# Designing a minibinder for a PemK/MazF family toxin

The site on this bacterial type II toxin-antitoxin system PemK/MazF family toxin mixes hydrophobic side chains with positive charges and exposed loop backbone. The chemical problem is to cover nonpolar surface while compensating any polar groups that lose their water.

Target sequence: MTTEPGQVYLVDLGLAAKIRPMVVVSRKDANAPRALAVCAPMTTASRGSRYEIPVGRPGFLREQSFVNLQGLQSIQYHELKRMIGRLPDKEMQEVRRGLEWVFGLAGAKA

Starting 86-residue minibinder: PTEEEKEAERRADRKMTELWGKAYKLNELVMAGGDKKELMKMADELEKEMLEAKKVFEKMGSESFIEEIEFALGAHEDLKEKIEAM

Structure prediction before any mutation:
């Protein structure tokens, strides 16, 4: 299995938690040393912060949606239960810009 | 789980993959713009398929598939609102 950035999966973490949509933000790598993808949860709740990237109302989600970069985590491939869609390139560019800010990469010496 | 239960789960898994594929394709058509009436007809047909699948999943007693189809139906309601607003 090889994931690509922008793919949206329903993720089941094996707890009593509900399934939740998450977007893959890690690069495509067919030779990745582990079966992990770095993902961010998608939510309908925004706190108005720079961590929540608006992505509109994708047709595979219920409401106005955000990518919550503060919830970034690695997900095992077996926890990726169902691919349900893909974010357009425009929205993924904004997600990538948000990650640069989260990690202090753009203008790192602020 | 019995052989019959495993077979039912494989059928449910294939059905969900099929339904998400149809939903994705319909979303692409909506985003590209098209005939509102044709798109709504496709949406109504897909909703019927989802509701039929939900009945099967409820009979199976599979909490996981029930949760997944309800998520898909919720997203589908939003898609129909988009078509109606075209």
């Amino acid at each position: 299995m090889t994931t690509e950035p922008g793919q949206v999966y329903l993720v089941d973490l094996g707890l009593a938690a509900k399934i939740r949509p998450m977007v893959v933000v890690s690069r495509k790598d067919a030779n990745a040393p582990r079966a992990l993808a770095v993902c961010a949860p998608m939510t309908t709740a925004s706190r108005g912060s720079r961590y929540e990237i608006p992505v509109g109302r994708p047709g595979f989600l219920r409401e106005q949606s955000f990518v919550n970069l503060q919830g970034l985590q690695s997900i095992q491939y077996h926890e990726l239960k169902r691919m349900i869609g893909r974010l357009p390139d425009k929205e993924m560019q904004e997600v990538r810009r948000g990650l640069e800010w989260v990690f202090g990469l753009a203008g790192a010496k602020a | 789980p019995t052989e019959e239960e495993k077979e039912a789960e494989r059928r449910a898994d294939r059905k969900m993959t099929e339904l998400w594929g149809k939903a994705y394709k319909l979303n692409e058509l909506v985003m590209a713009g098209g005939d509102k009436k044709e798109l709504m007809k496709m949406a109504d047909e897909l909703e019927k398929e989802m509701l039929e699948a939900k009945k099967v999943f409820e009979k199976m007693g599979s909490e996981s598939f029930i949760e997944e189809i309800e998520f898909a139906l919720g997203a589908h309601e939003d898609l129909k609102e988009k078509i109606e607003a075209m």

All structures and outcomes here come from computed predictions, not from measurements.

The starting binder meets the target with helices 1 and 3. Its Trp20 lies against target Leu10, Arg82 and Ile84, and its Phe71 against target Leu10, Pro21 and Leu61. Binder Asp13 and Glu68 form salt bridges with target Arg82, as binder Asp78 and Glu81 do with target Arg57. Each round mutates the reference, meaning the best binder so far, and is compared with it.

## Round 1

Put simply, Asp13→Trp/Glu68→Gln/Ala75→Asn is predicted to make the binder hold the target far less tightly. The variant has no reliable pose, so its contacts are unknown. It removes acids that pair with target Arg82 and puts a polar amide where alanine meets target Phe60 and Leu61. Either change could be costly, and the starting design remains the reference.

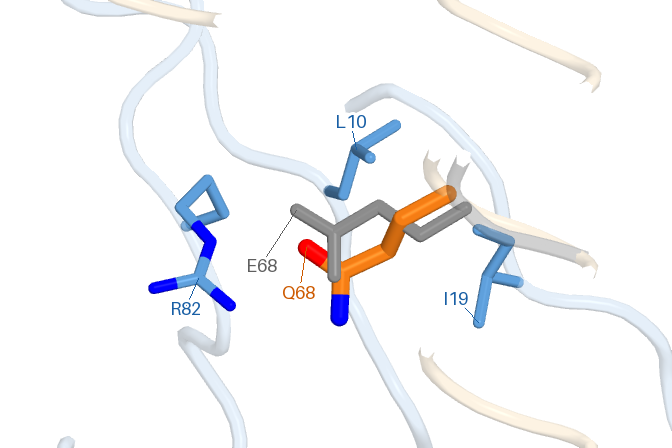
Glu68→Gln laid onto the reference pose, with the old side chain gray, the new one orange, and target Leu10, Ile19 and Arg82 blue. Throughout, dashed lines are the polar contacts of just the one model drawn; a bond that most other predictions lack is treated as absent in the text.

## Round 2

If the binder is given Met16→Gln/Ala75→Leu/Glu81→Asn, it is expected to bind worse. Gln16 settles against target Arg82, and Leu75 reaches target Arg62 as well as Phe60 and Leu61. However, Asn81 gives up the salt bridge to target Arg57, and binder Phe71 leaves target Pro21. These losses may outweigh the added packing.

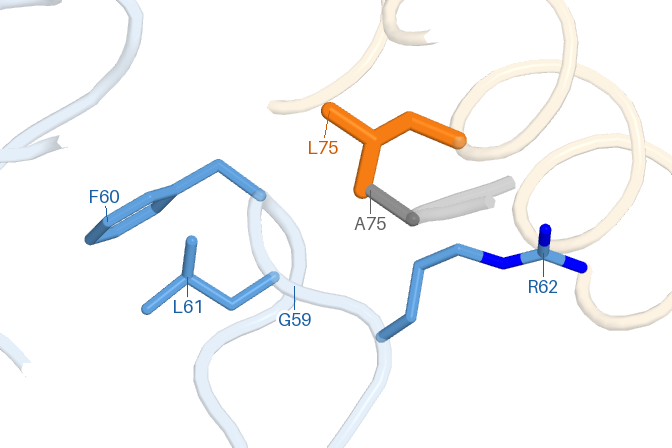
Ala75→Leu with target Gly59, Phe60, Leu61 and Arg62.

## Round 3

Here is what Asp13→Arg/Tyr24→Glu/Ala75→Lys does: it sharply lowers predicted affinity. No dependable complex emerges. Position 13 turns positive where it paired with target Arg82, while charges replace the groups resting on target Gly85, Phe60 and Leu61. Repulsion and the cost of burying charge are both plausible causes.

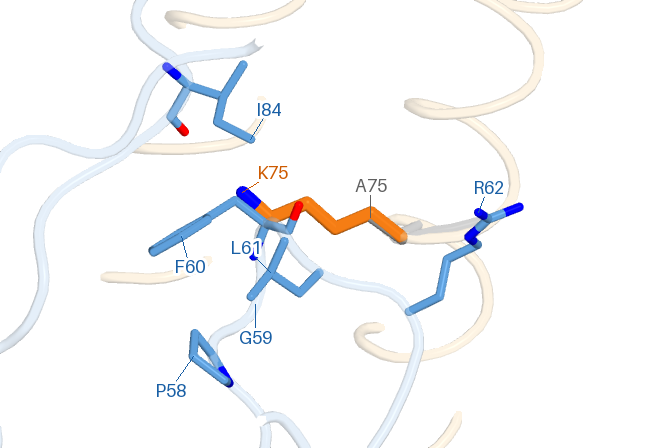
Ala75→Lys laid onto the reference pose, with target Pro58 through Arg62 and Ile84.

## Round 4

The Ala23→Ile/Glu67→Asp/Asp78→Asn variant is predicted to gain a great deal of affinity, and it becomes the reference. Asn78 trades the salt bridge with target Arg57 for a hydrogen bond and also bonds to the backbone of target Pro58 and Leu61. Unlike a carboxylate, an amide can donate hydrogen bonds, which may suit this loop. Ile23 only grazes target Gly59, and Asp67 stays against target Ile19 but loses the bond to its backbone. No mutation is tested alone, so the credit belongs to the set.

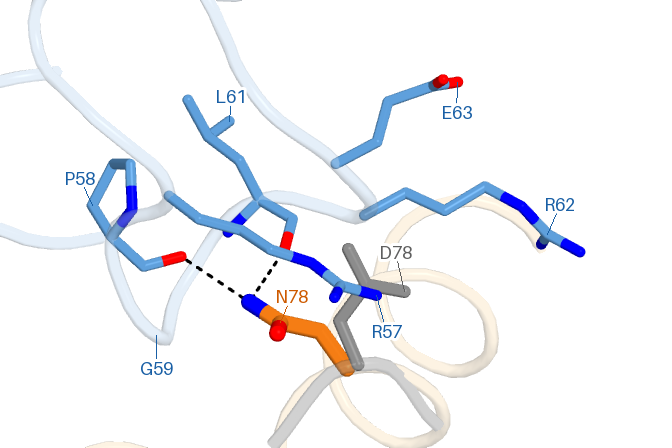
Asp78→Asn with target Arg57, Pro58, Gly59, Leu61, Arg62 and Glu63.

## Round 5

The modelled affinity of the Met16→Leu/Lys25→Ala/Asn78→Tyr variant appears far lower than that of the reference. Tyr78 leans on target Arg57 and Arg62 without the amide's hydrogen bonds, and binder Glu81 and Lys82 lose their polar links to Arg57. The ring may be too bulky for this loop. Leu16 gains packing with target Arg82, while position 25 stays off the interface.

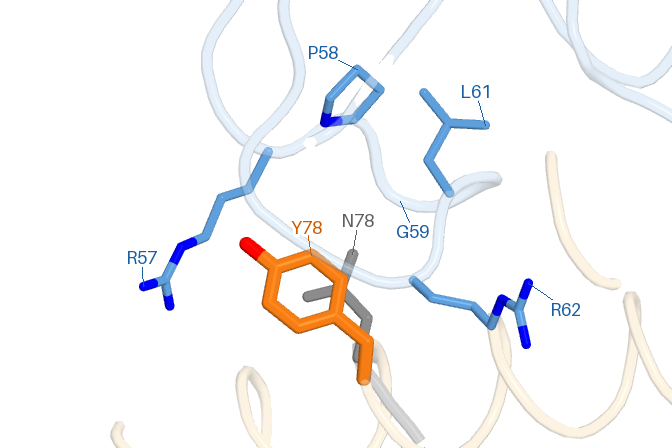
Asn78→Tyr with target Arg57, Pro58, Gly59, Leu61 and Arg62.

## Round 6

With Asn27→Ser/Glu68→Asp/Lys82→Thr in place, the binder is expected to bind far worse, and it cannot be placed with confidence. In the reference, Glu68 lies across target Leu10 and Ile19 and pairs with target Arg82, Lys82 bonds to the backbone of target Arg57, and Asn27 brushes target Gly59. The shorter replacements may lack the necessary reach.

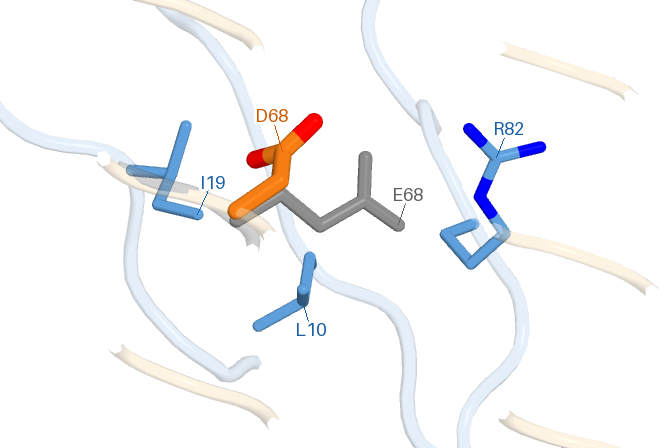
Glu68→Asp laid onto the reference pose, with target Leu10, Ile19 and Arg82.

## Round 7

In short, Thr17→Met/Asn27→Leu/Gly74→Tyr makes predicted binding much weaker. Met17 lacks the hydroxyl that bonded to target Arg82, and Leu27 makes no lasting contact. Tyr74 gains packing against target Arg62, but binder Trp20 leaves target Leu10 and Phe60. New contacts elsewhere, such as binder Tyr24 with target Ile84, suggest that the binder shifts.

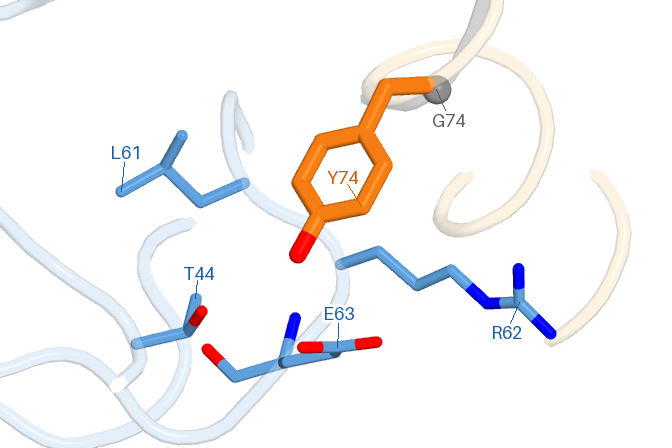
Gly74→Tyr with target Thr44, Leu61, Arg62 and Glu63.

## Round 8

If the binder receives Asp67→Glu/His76→Pro, it is predicted to bind better, and this variant becomes the reference. The restored, longer Glu67 reaches target Ala17 as well as Ile19. Position 76 has no stable target contact before or after. Proline usually strains a helix, so any benefit from it is presumably indirect. Binder Met16, Ile23 and Glu70 gain contacts with target Arg82, Phe60 and Arg62 respectively, although some other packing is lost. The effects of the two mutations cannot be separated.

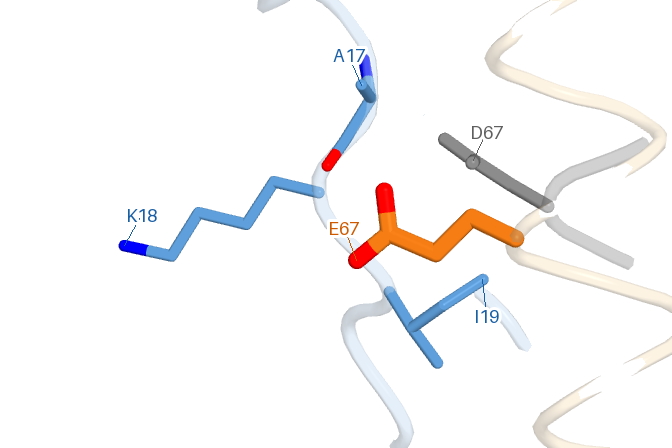
Asp67→Glu with target Ala17, Lys18 and Ile19.

## Round 9

Here is the effect of Glu68→Ile/Glu77→Asp: it greatly lowers computed affinity and leaves the pose uncertain. Isoleucine cannot replace the salt bridge from Glu68 to target Arg82, and Asp77 may be too short to keep the one from Glu77 to target Arg62.

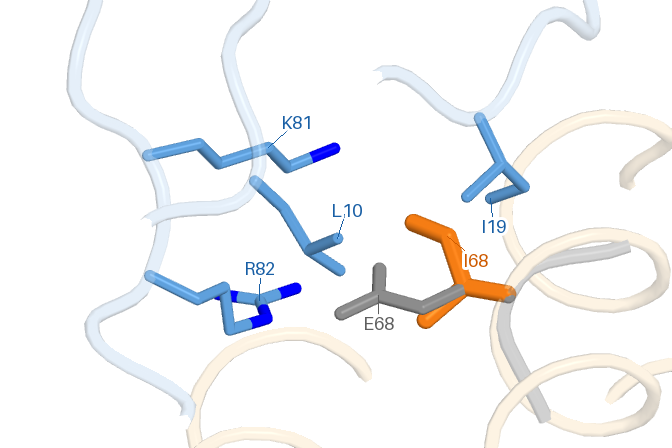
Glu68→Ile laid onto the reference pose, with target Leu10, Ile19, Lys81 and Arg82.

## Round 10

The Asn27→Ser/Glu68→Asp/Glu81→Asp variant is expected to lose much of its affinity. Position 27 still touches target Gly59, and the shortened acids still pair with target Arg82 and Arg57. However, Asp68 no longer covers target Leu10 and Ile19, and binder Glu67 also leaves Ile19. This suggests that the carbon chain of Glu68 matters alongside its charge.

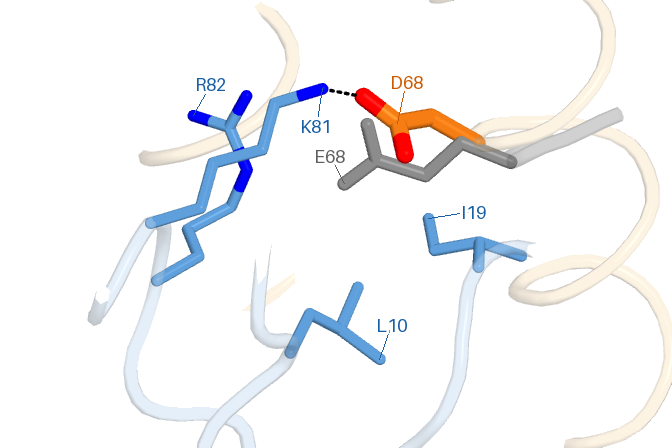
Glu68→Asp with target Leu10, Ile19, Lys81 and Arg82.

## Round 11

For Glu68→Ser/Asn78→Gly/Lys82→Arg, predicted affinity appears far below that of the reference. With no trustworthy pose, only the old contacts offer clues. Serine cannot form a salt bridge with target Arg82, and glycine has no side chain to bond with target Arg57, Pro58 or Leu61. Whether the binder's new arginine keeps the lysine's bond to the Arg57 backbone is unknown.

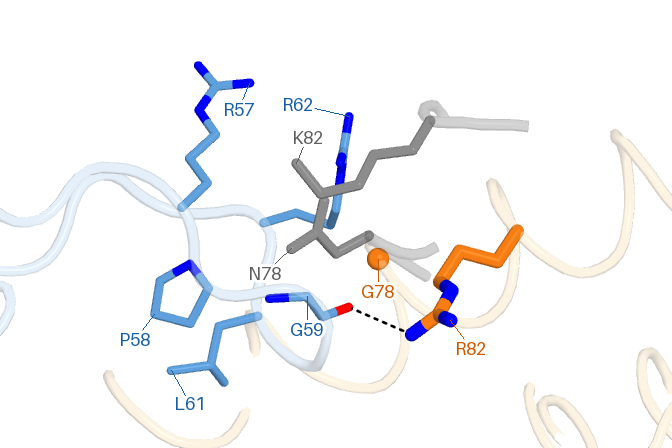
Asn78→Gly/Lys82→Arg with target Arg57, Pro58, Gly59, Leu61 and Arg62.

## Round 12

With Met16→Thr/Ile23→Arg/Gly74→Trp in place, modelled binding is far worse, and no convincing arrangement is found. The mutations replace nonpolar side chains that rest on target Arg82 and Phe60. They also put a large ring where glycine skims target Leu61 and Arg62, which may crowd the loop.

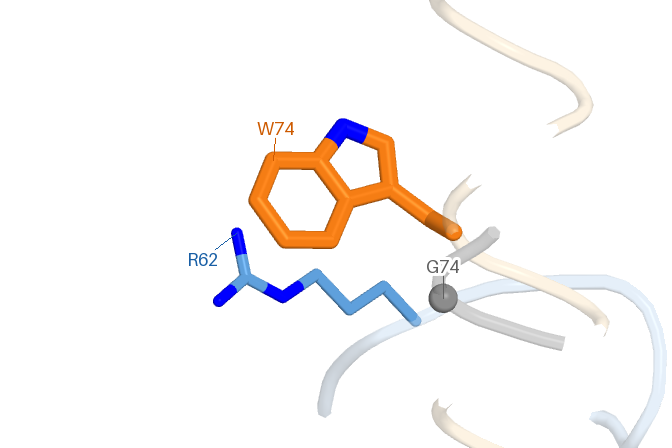
Gly74→Trp with target Arg62.

## Round 13

Put simply, Glu68→Val/Phe71→Arg is predicted to loosen the binder's hold greatly. The pose is unresolved. Valine cannot pair with target Arg82, and arginine brings charge where Phe71 covered target Ile19, Pro21 and Leu61, probably a poor match for that nonpolar patch.

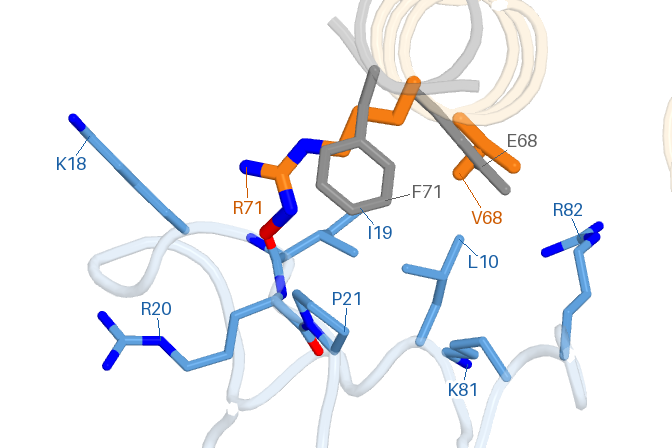
Glu68→Val/Phe71→Arg with target residues including Leu10, Ile19, Pro21 and Arg82.

## Round 14

Given Trp20→Glu/Asn78→Glu, the binder is expected to bind far worse, with no reliable placement. It loses the ring that spans target Leu10, Arg82 and Ile84, along with the amide that bonds to the backbone of target Pro58 and Leu61. Extra negative charge seems no substitute, even near arginines.

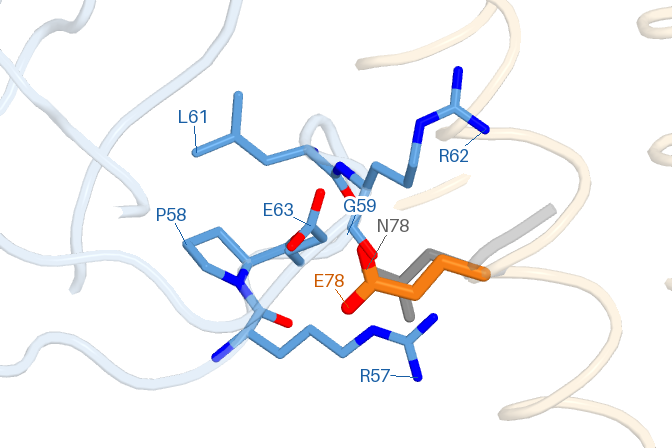
Asn78→Glu laid onto the reference pose, with target residues including Arg57, Pro58 and Leu61.

## Round 15

Here is what Asn27→Glu/Glu67→Gln/Asn78→Tyr does: it cuts predicted affinity steeply. Glu27 stays against target Gly59, and Gln67 adds a bond to the backbone of target Ile19. Tyr78 merely rests on Gly59, without the hydrogen bonds of Asn78, while binder Trp20 leaves target Leu10. As in round 5, losing the amide is a plausible cause.

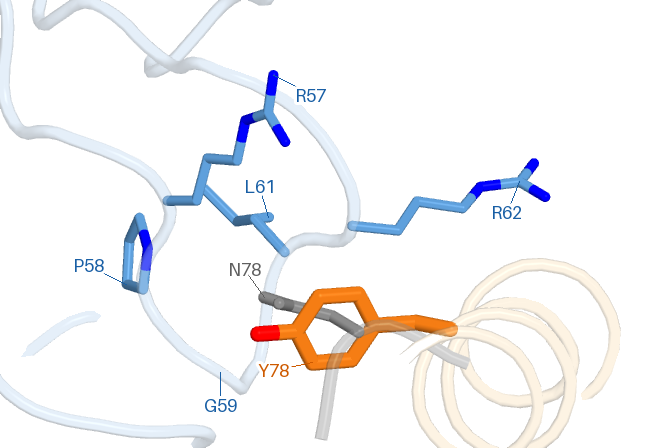
Asn78→Tyr with target Arg57, Pro58, Gly59, Leu61 and Arg62.

## Round 16

The Trp20→Phe/Leu73→Trp variant is predicted to suffer a large loss of affinity. Phe20 still meets target Leu10, Arg82 and Ile84, and Trp73 loses only a marginal contact with target Arg62. Elsewhere, binder Phe71 leaves target Ile19 and binder Glu77 loses its salt bridge to Arg62, but other contacts form. These changes do not readily explain so large a drop.

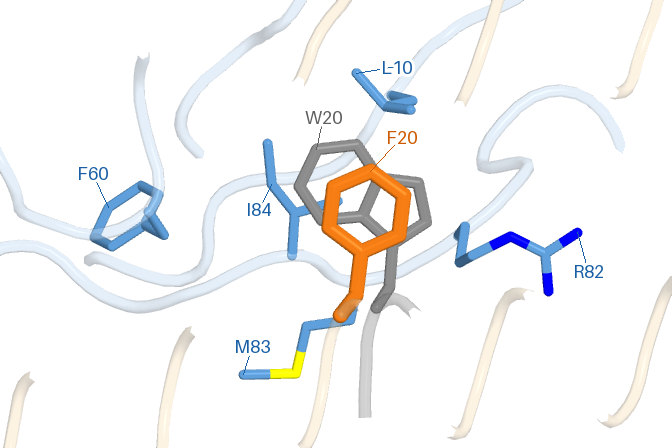
Trp20→Phe with target Leu10, Phe60, Arg82, Met83 and Ile84.

## Round 17

The computed affinity of the Met16→Ile/Phe65→Trp variant seems about the same as that of the reference, so neither mutation is kept. Ile16 lies against target Arg82 as methionine did, and Trp65, like phenylalanine, hardly reaches it. Binder Glu68 gains a salt bridge with target Lys81, while binder Asp13 loses its backbone hydrogen bond to Arg82.

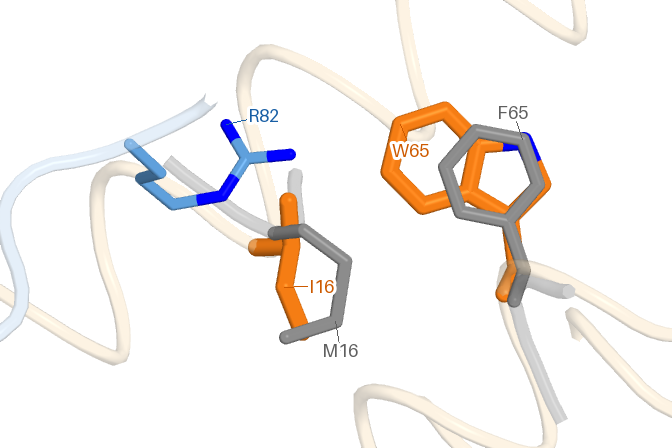
Met16→Ile/Phe65→Trp with target Arg82.

## Round 18

With Gly74→Ala/Ala75→Thr/Leu79→Ala in place, predicted binding is much poorer. Ala74 gains packing with target Leu61, but Thr75 only skims target Phe60, and Ala79 loses target Gly59. Binder Ile23 and Asn27 also leave this loop, suggesting that added bulk at 74 and 75, lost bulk at 79, or both disturb the fit.

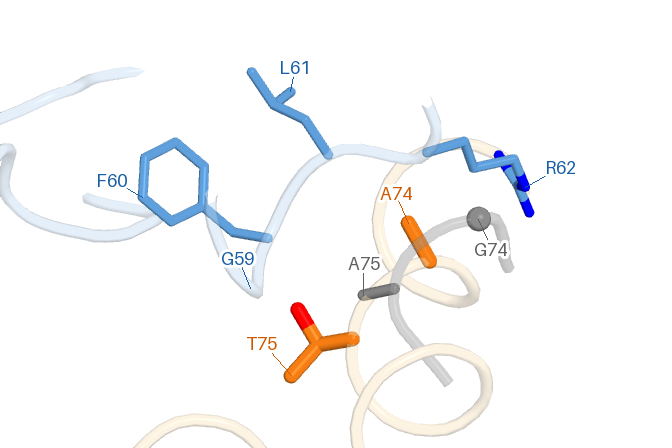
Gly74→Ala/Ala75→Thr with target Gly59, Phe60, Leu61 and Arg62.

## Round 19

In short, Met16→Leu/Glu67→Gln/Asn78→Tyr is predicted to make the binder hold far less tightly. Leu16 keeps contact with target Arg82, and Gln67 bonds to the backbone of target Ile19. Tyr78 finds a hydrogen bond to the backbone of target Arg57 but loses those to Pro58 and Leu61, apparently a poor trade.

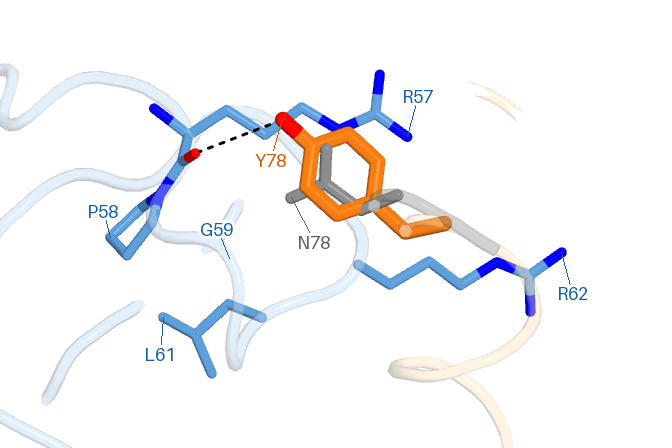
Asn78→Tyr with target Arg57, Pro58, Gly59, Leu61 and Arg62.

## The resulting design

The round 8 design is the best overall, with far better predicted binding than the start. It carries Ala23→Ile/His76→Pro/Asp78→Asn, position 67 having returned to glutamate.

Final sequence: PTEEEKEAERRADRKMTELWGKIYKLNELVMAGGDKKELMKMADELEKEMLEAKKVFEKMGSESFIEEIEFALGAPENLKEKIEAM

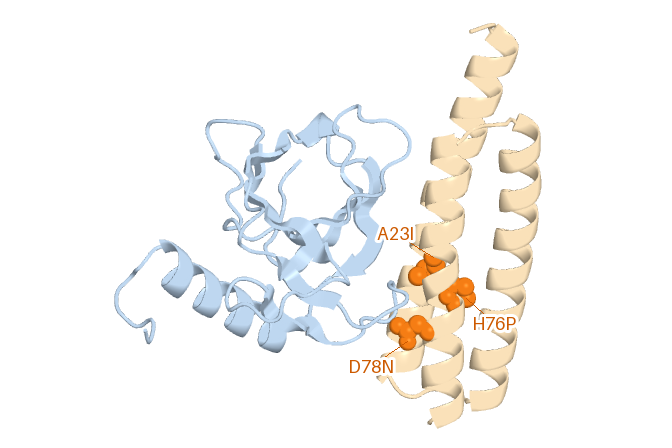
The final complex, with the target pale blue, the binder pale orange and side chains that differ from the start as orange spheres.

## What the target wants

Because the mutations come in groups, preferences at single positions are inferences. The predictions favor an aromatic center, with binder Trp20 over target Leu10 and Ile84, and binder Phe71 over target Ile19, Pro21 and Leu61. Around target Arg82, they favor binder Asp13, Thr17 and especially Glu68, which supplies both charge and packing.

Along the target loop from Arg57 to Arg62, they favor a compact amide at binder position 78 to bond with the backbone, small residues at 74 and 75, nonpolar ones at 23 and 79, and glutamates at 77 and 81 to pair with the arginines.

They disfavor designs that shorten or neutralize binder Glu68, replace Asn78 with tyrosine, glycine or an acid, enlarge positions 74 and 75, or put charge in the aromatic center.